# Shaping a nanobody against an Enterococcus DUF1292 protein

Our target was a DUF1292 domain-containing protein from Enterococcus cecorum. The site was a patch of aromatic and leucine side chains drawn from helix, strand and loops, with charged residues among them.

The target sequence: MMKMIEVFIKLVNDEIKDQTILKIYDHTGDLYRYTFDGKYKAFYDESDEELGGDFEISNKFLNYEAELIEPIPKEYQLRLYEEDDLSYVVRSSYNSDFNYDLGSKMELCEFTTKFTQEEIDNDGFLKFVEKHGIKEEVEENETD

The starting nanobody: EVQLVESGGGLVQAGGSLRLSCVASGIKLVNGAIAWYRQPPGNERDWVATIHKEYTEEADSVKGRFTVSRDNAKNTLYLQMNSLEPEDTATYYCWDVRNNIWGQGTLVTVSS

Here is the predicted structure of the unmutated complex.
Amino acid sequence: MMKMIEVFIKLVNDEIKDQTILKIYDHTGDLYRYTFDGKYKAFYDESDEELGGDFEISNKFLNYEAELIEPIPKEYQLRLYEEDDLSYVVRSSYNSDFNYDLGSKMELCEFTTKFTQEEIDNDGFLKFVEKHGIKEEVEENETD
Amino acid sequence: EVQLVESGGGLVQAGGSLRLSCVASGIKLVNGAIAWYRQPPGNERDWVATIHKEYTEEADSVKGRFTVSRDNAKNTLYLQMNSLEPEDTATYYCWDVRNNIWGQGTLVTVSS
């Protein structure tokens, strides 16, 4: 849990991801819920009313308890060769010069095989494999 | 032994052209994806172009100026670079994706 002042600090620093949920608890424990719109860089409730229409910016408001809940983005695995289970694109977090290889889809300590759509869209090699290889959606855990 | 050897780099004036070659031995390039990357001075390696089967893609920053191609008979990957700009100055590497093998690089310097 954080205070609303800390939420605004993160907002100014561009640290809030698109579709992040903001929960605000007032002094009575009433809950207000907003969703961050990354295009407008602002929070909106379910009625599309921007944060600030419901609250005056005051010391009281800035001290309300708040919670930021980041969305779980969809992730994908990319495979270059259709009939080769060892042709998944693997990214190393360890190598400072270059970080792609091919391997199994199983993630190990220093390697990731799961990419968000934003990561794919911002990397020429990942876009190439998305377009000319195989893109598989990662199955999510049903207990969540 | 699998080796990739780049060549064709050098000094060229802005607006000029160069053709880079990547000659492979120990593997056949026709069977896999091969890419060009470049490392500008003091920077990380950037993707330039990839060829796989008949598919080619070039980075947006070089599209229309750079063309990747492959000569299967010579087992050689090419990068044709036209309308060169000083920002294209870098060491250019070829990368065999399946074997994770890099060449040693060839330096391209574009003067203004």
């Amino acid at each position: 849990m954080m205070k609303m002042i800390e939420v605004f600090i993160k907002l100014v620093n561009d640290e809030i991801k698109d579709q992040t949920i903001l929960k605000i608890y007032d002094h009575t424990g009433d809950l207000y819920r907003y969703t961050f719109d990354g295009k407008y860089k602002a929070f909106y409730d379910e009625s599309d009313e921007e944060l600030g229409g419901d609250f005056e910016i005051s010391n009281k408001f800035l001290n309300y308890e708040a919670e930021l809940i980041e969305p779980i983005p969809k992730e994908y695995q990319l495979r270059l060769y259709e009939e080769d289970d060892l042709s998944y694109v693997v990214r190393s977090s360890y190598n400072s010069d270059f970080n792609y290889d091919l391997g199994s889809k199983m993630e190990l300590c220093e390697f990731t095989t799961k990419f968000t759509q934003e990561e794919i869209d911002n990397d020429g090699f990942l876009k190439f494999v998305e377009k000319h290889g195989i893109k598989e959606e990662v199955e999510e855990n049903e207990t969540d | 032994e699998v080796q990739l050897v780049e060549s064709g780099g050098g000094l060229v004036q802005a607006g000029g052209s160069l053709r880079l070659s990547c000659v492979a031995s120990g593997i056949k390039l026709v069977n896999g994806a091969i890419a060009w990357y470049r490392q500008p001075p003091g920077n990380e390696r950037d993707w330039v172009a990839t060829i796989h089967k008949e598919y080619t893609e070039e980075a947006d920053s070089v599209k229309g100026r750079f063309t990747v191609s492959r000569d299967n008979a010579k087992n050689t990957l090419y990068l044709q670079m036209n309308s060169l700009e000083p920002e294209d100055t870098a060491t250019y590497y070829c990368w065999d994706v399946r074997n994770n093998i890099w060449g040693q690089g060839t330096l391209v310097t574009v003067s203004s």

Numbering runs sequentially along each chain and follows no antibody scheme. Every structure here was modelled, and every verdict on binding was a prediction drawn from those models, with nothing measured.

Let's walk across the starting interface. In CDR1, the backbone of A33 hydrogen-bonded to target Y81. In CDR2, T50, H52, Y55 and E57 gathered around target F128, K131 and H132. In CDR3, W95 and V97 between them covered target L80, F98, Y100, L102 and F125, while R98 and N100 met target D84 and D101. The framework took part too, with Y37 and W102 against target F98, and W47 against target G124 and F125.

At each step, a script applied mutations to the current lead, meaning the best design so far. Mutations always refer to the nanobody.

## CDR1, target Y81 and the surrounding contacts

In step 1, the N31K+A33I variant was set against the starting design, and its predicted binding was inferior. In CDR1, N31 had only grazed target Y81, and A33 had bonded to it through the backbone. The variant could not be placed reliably on the target, so we had no new contacts to inspect. A branched isoleucine might have crowded that close approach, but this pair alone could not tell us.

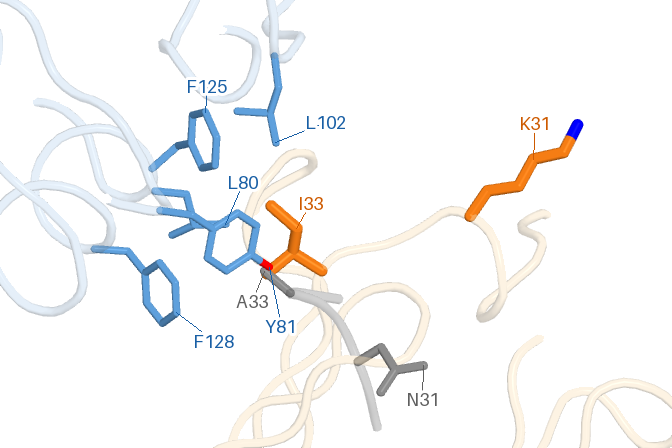
N31K+A33I near target L80, Y81 and F128, with old side chains in gray, new ones in orange and target residues in blue. In every panel, a dashed line is a polar contact in that particular model; only those that persist from model to model count as bonds in the text.

With G32S+R98T in step 2, modelled binding appeared unaffected. Serine brushed target Y81 as glycine had. In CDR3, threonine gave up the arginine's salt bridge to target D84, but stayed against Y81 and hydrogen-bonded to it, while the nanobody's A33 lost its backbone bond. Gains and losses may have cancelled, and the starting design remained the current lead.

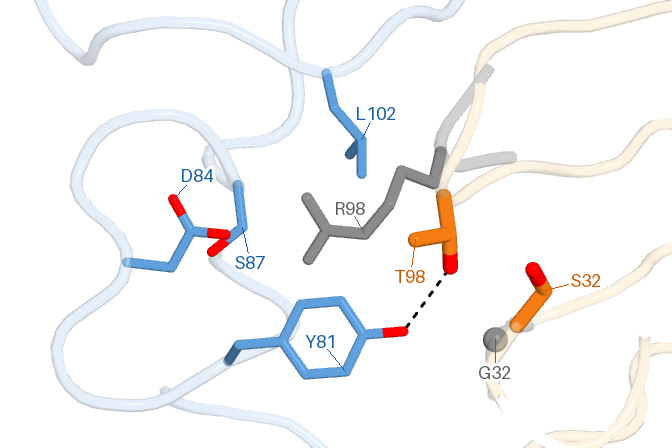
G32S+R98T with target Y81, D84, S87 and L102.

Step 3, Y55W+W95Y, was predicted to disfavor binding strongly. Y55 in CDR2 had rested on target H132, and W95 in CDR3 had spanned target F98, Y100 and F125. No dependable complex emerged. A tyrosine might have covered those rings less fully than tryptophan, though the two mutations were never separated.

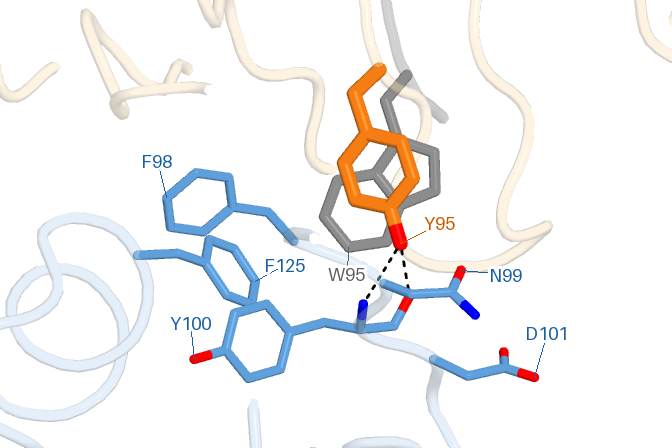
W95Y among target F98, Y100 and F125.

In step 4, N31S+G32I was compared with the current lead, and its computed binding was weaker. Both original CDR1 residues had barely reached target Y81, and the variant's placement was uncertain, so the contacts did not explain the loss. Possibly the loop had room at position 32 for glycine or serine but not for isoleucine.

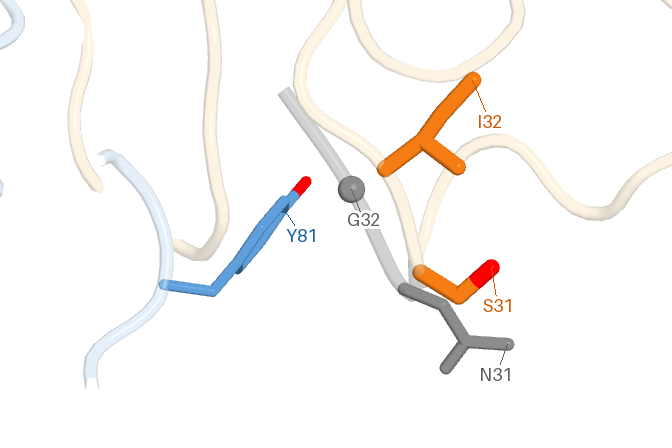
N31S+G32I beside target Y81.

With N31K alone in step 5, predicted binding appeared unchanged, and the mutation was not kept. The asparagine's faint touch on target Y81 gave way to a lysine with no lasting contact. Think back to step 1: since the lysine was harmless by itself, A33I became the likelier cause of that loss.

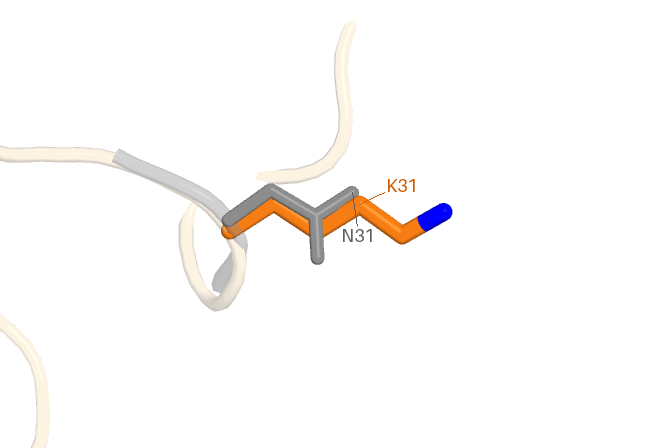
N31K, with no target residue near enough to be drawn.

## The polar contacts of CDR2 and CDR3

Step 6, E57S+R98Y, disfavored binding in the model. E57 in CDR2 had formed a salt bridge with target K131 and a hydrogen bond with H132, while R98 in CDR3 had paired with target D84. The variant found no convincing position, plausibly because neutral side chains could replace neither charge pair.

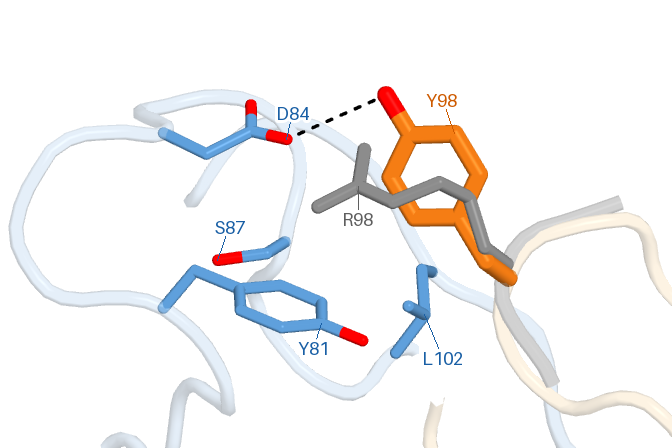
R98Y with target Y81, D84, S87 and L102.

In step 7, R98A+N100Y was set against the current lead and predicted to bind less well. These CDR3 positions had both faced target aspartates, R98 pairing with D84 and N100 hydrogen-bonding to D101. With no trustworthy structure, we could only infer that a methyl group and a bulky ring together suited those acids poorly.

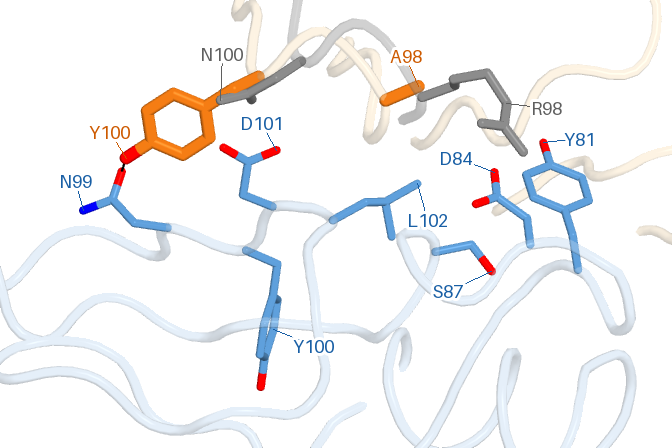
R98A+N100Y near target Y81, D84 and D101.

In the presence of V30E+Y55N, step 8, predicted binding appeared enhanced. Position 30 in CDR1 made no stable target contact as either valine or glutamate. In CDR2, tyrosine had simply leaned on target H132, whereas asparagine kept that contact and added a hydrogen bond. A short amide is a natural partner for a histidine ring and offered the visible explanation, although an indirect effect of V30E could not be excluded. Both mutations were carried forward in the current lead.

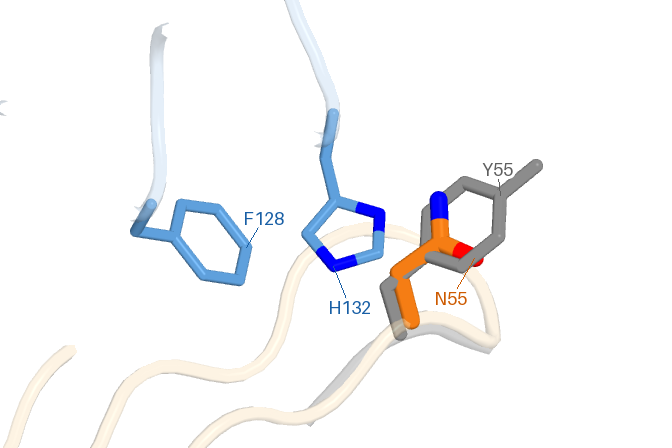
Y55N beside target F128 and H132.

## The hydrophobic patch and its rim

Step 9, A33I+H52R, was predicted to work heavily against binding. A33 had supplied the backbone bond to target Y81, and H52 in CDR2 had touched both Y81 and F128. The new contacts could not be determined. A charged arginine may have been ill suited to those rings, but A33I was already under suspicion, so the blame could not be divided.

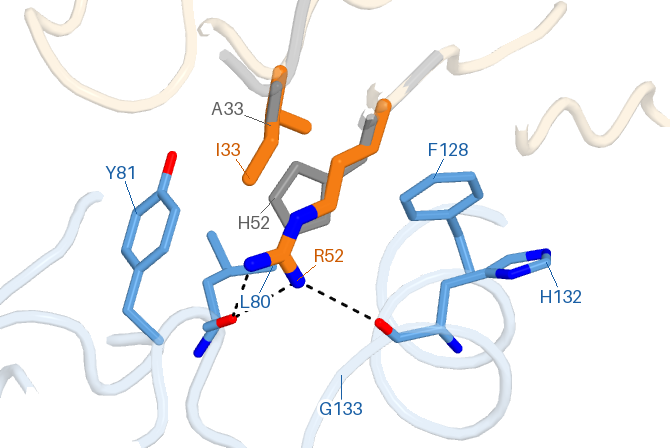
A33I+H52R among target L80, Y81, F128 and H132.

In step 10, N55G+V97L was weighed against the current lead, and its computed binding was far inferior. Glycine removed the amide that had bonded to target H132. V97 in CDR3 had nestled against target L80, L102 and F125, where the longer leucine may not have fitted. Either could have mattered, and there was no reliable complex to consult.

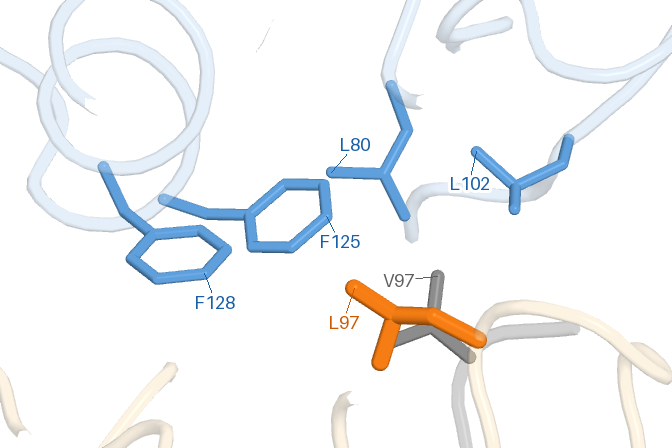
V97L with target L80, L102, F125 and F128.

With G32R+N100Y in step 11, modelled binding appeared greatly diminished. G32 had only skimmed target Y81, and N100 had bonded to target D101. The variant had no clear placement. Both positions had now twice received a large side chain within a losing pair, which suggested limited room without establishing it for either.

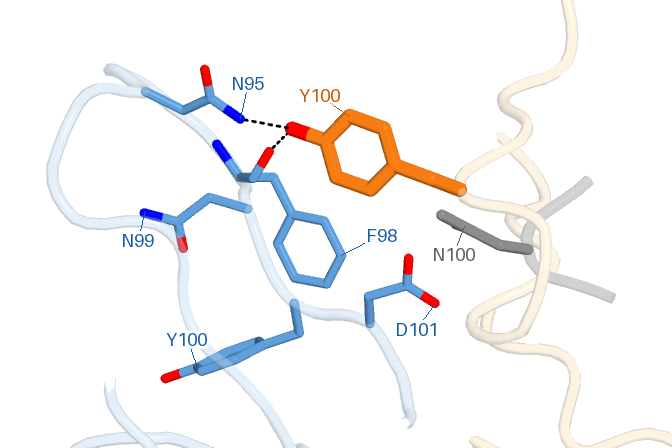
N100Y near target F98, N99, Y100 and D101.

## CDR2 and the target helix

Step 12, N55L+E57P within CDR2, sharply disfavored predicted binding. Both original residues had hydrogen-bonded to target H132, and E57 had also lain against F128 and paired with K131. The model offered no firm arrangement afterward. Neither new side chain could supply those polar bonds, and proline may also have strained the backbone.

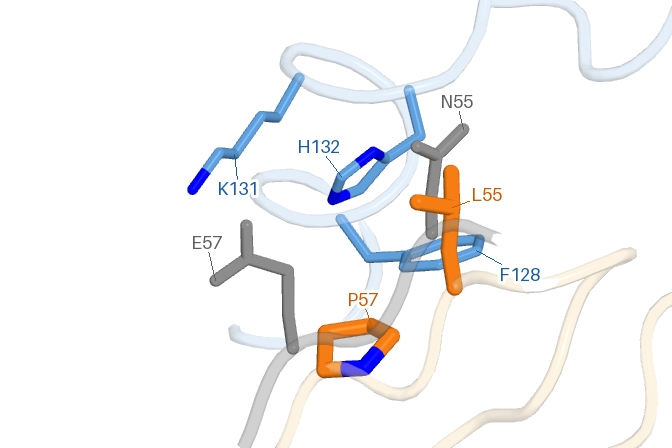
N55L+E57P facing target F128, K131 and H132.

In step 13, E57A+N100I was compared with the current lead, and its expected binding was much poorer. The mutations removed polar partners for target K131 and H132 on the helix and for D101 on the strand, and no credible docking remained. Every variant lacking E57 had fared worse, though always with a second mutation alongside.

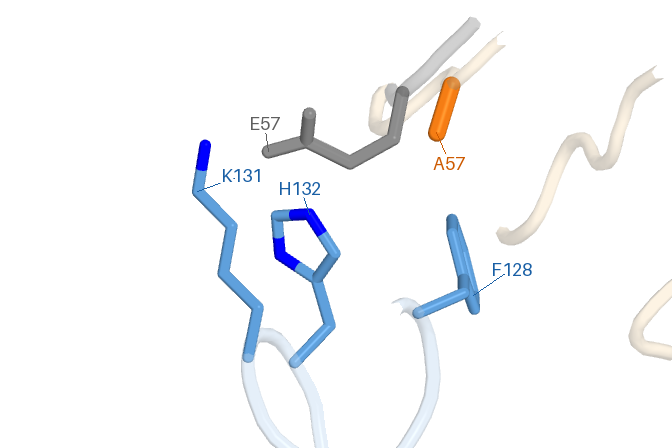
E57A facing target F128, K131 and H132.

With T50Y+N100H in step 14, predicted binding appeared much reduced. T50 in CDR2 had touched target F128, and N100 in CDR3 had held target D101. The variant's contacts were unresolved. A rigid tyrosine ring might have crowded the helix, or histidine might have missed the bond that asparagine made.

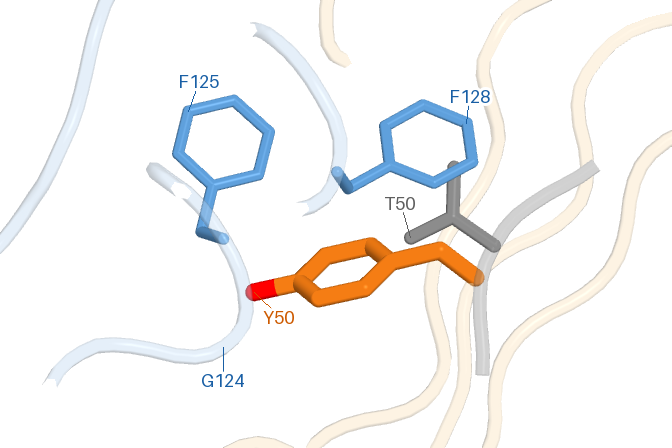
T50Y near target G124, F125 and F128.

## CDR2 between the target's loop and helix

Step 15, K53R in CDR2, had a neutral influence on predicted binding. Lysine had made no persistent contact, whereas arginine reached target E83 and formed a salt bridge. Why no gain? Perhaps the pair was exposed, where water competes well for both charges. The current lead stayed as it was.

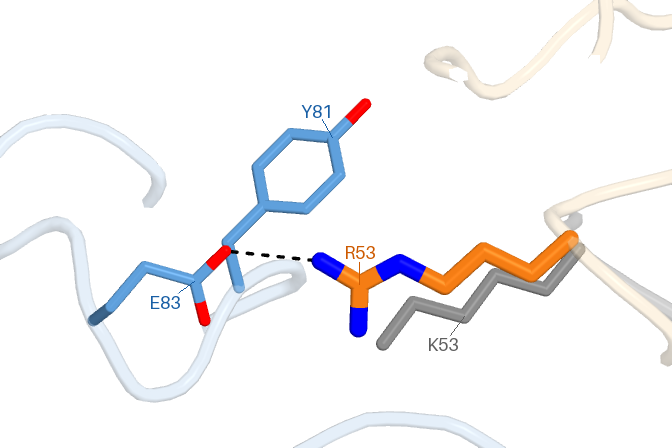
K53R with target Y81 and E83.

In step 16, H52M+K53R was set against the current lead, and its predicted binding was superior. Histidine had touched target Y81 and F128; methionine kept both and reached L80 and H132 as well. This time R53 had no steady partner, and the nanobody's N55 lost its hydrogen bond to target H132. Since K53R alone had been neutral, the likely source of the gain was methionine, whose flexible, nonpolar chain can mold itself to aromatic rings. Both mutations were kept.

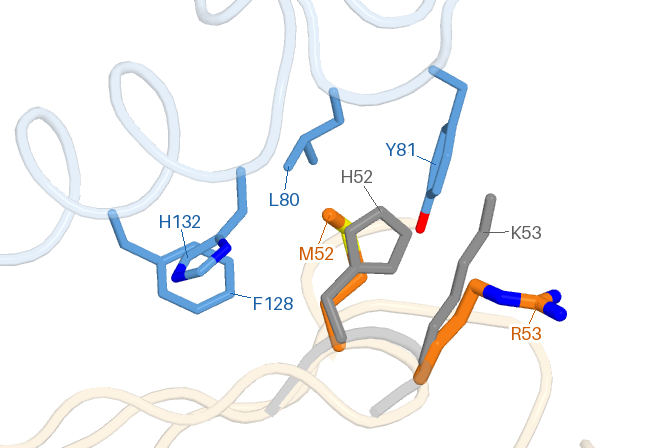
H52M+K53R among target L80, Y81, F128 and H132.

In the presence of T50M, step 17, modelled binding appeared enhanced, and the mutation joined the current lead. Threonine had reached only target F128, while methionine lay against both F125 and F128, and framework W47 gained contact with F128 too. There was a price: the nanobody's A33 lost its contact with target L80 and its bond to Y81, and R98 came away from Y81. Fuller packing on the helix apparently outweighed this, with methionine perhaps bending where the tyrosine of step 14 could not.

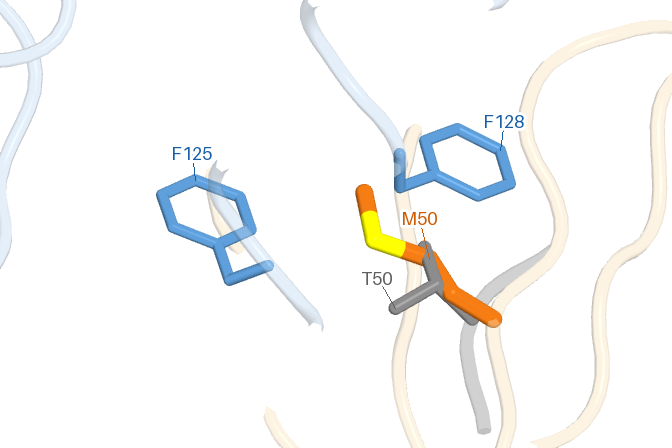
T50M against target F125 and F128.

## The interface as a whole

The best design overall carried V30E+T50M+H52M+K53R+Y55N: EVQLVESGGGLVQAGGSLRLSCVASGIKLENGAIAWYRQPPGNERDWVAMIMRENTEEADSVKGRFTVSRDNAKNTLYLQMNSLEPEDTATYYCWDVRNNIWGQGTLVTVSS

It was predicted to bind far better than the starting nanobody, with moderate confidence in the modelled interface. In that complex, R53 touched target Y81 and again paired with E83, a bridge that had come and gone between models.

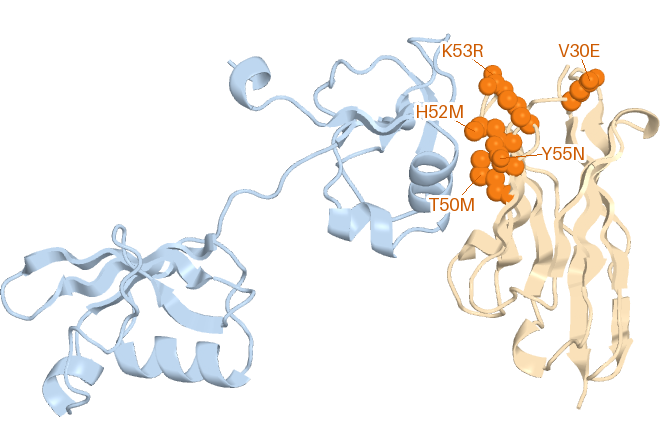
The whole final complex, with the target in pale blue, the nanobody in pale orange and the side chains that differ from the start as orange spheres.

So what did this target want? The predictions most clearly favored flexible, nonpolar side chains at nanobody positions 50 and 52, where methionines together covered target L80, Y81, F125, F128 and H132. The favored designs also retained W95 and V97 on the hydrophobic patch, along with the framework aromatics Y37, W47 and W102, which were never varied.

Around that core, the predictions favored matched polar partners: E57 for target K131 and H132, N100 for target D101, and probably a small amide at position 55 beside H132. That evidence came from paired mutations and was less certain. Position 98 accepted either arginine bridging to target D84 or threonine bonding to Y81, and an extra salt bridge from position 53 brought no evident benefit alone.

The predictions went against combinations that put bulk at nanobody positions 32 or 33, a ring at 50 or 100, or arginine at 52, and against those that reshaped W95 or V97 or removed E57. They favored filling the space against the target's aromatic rings with pliable hydrophobic side chains while keeping the polar rim paired.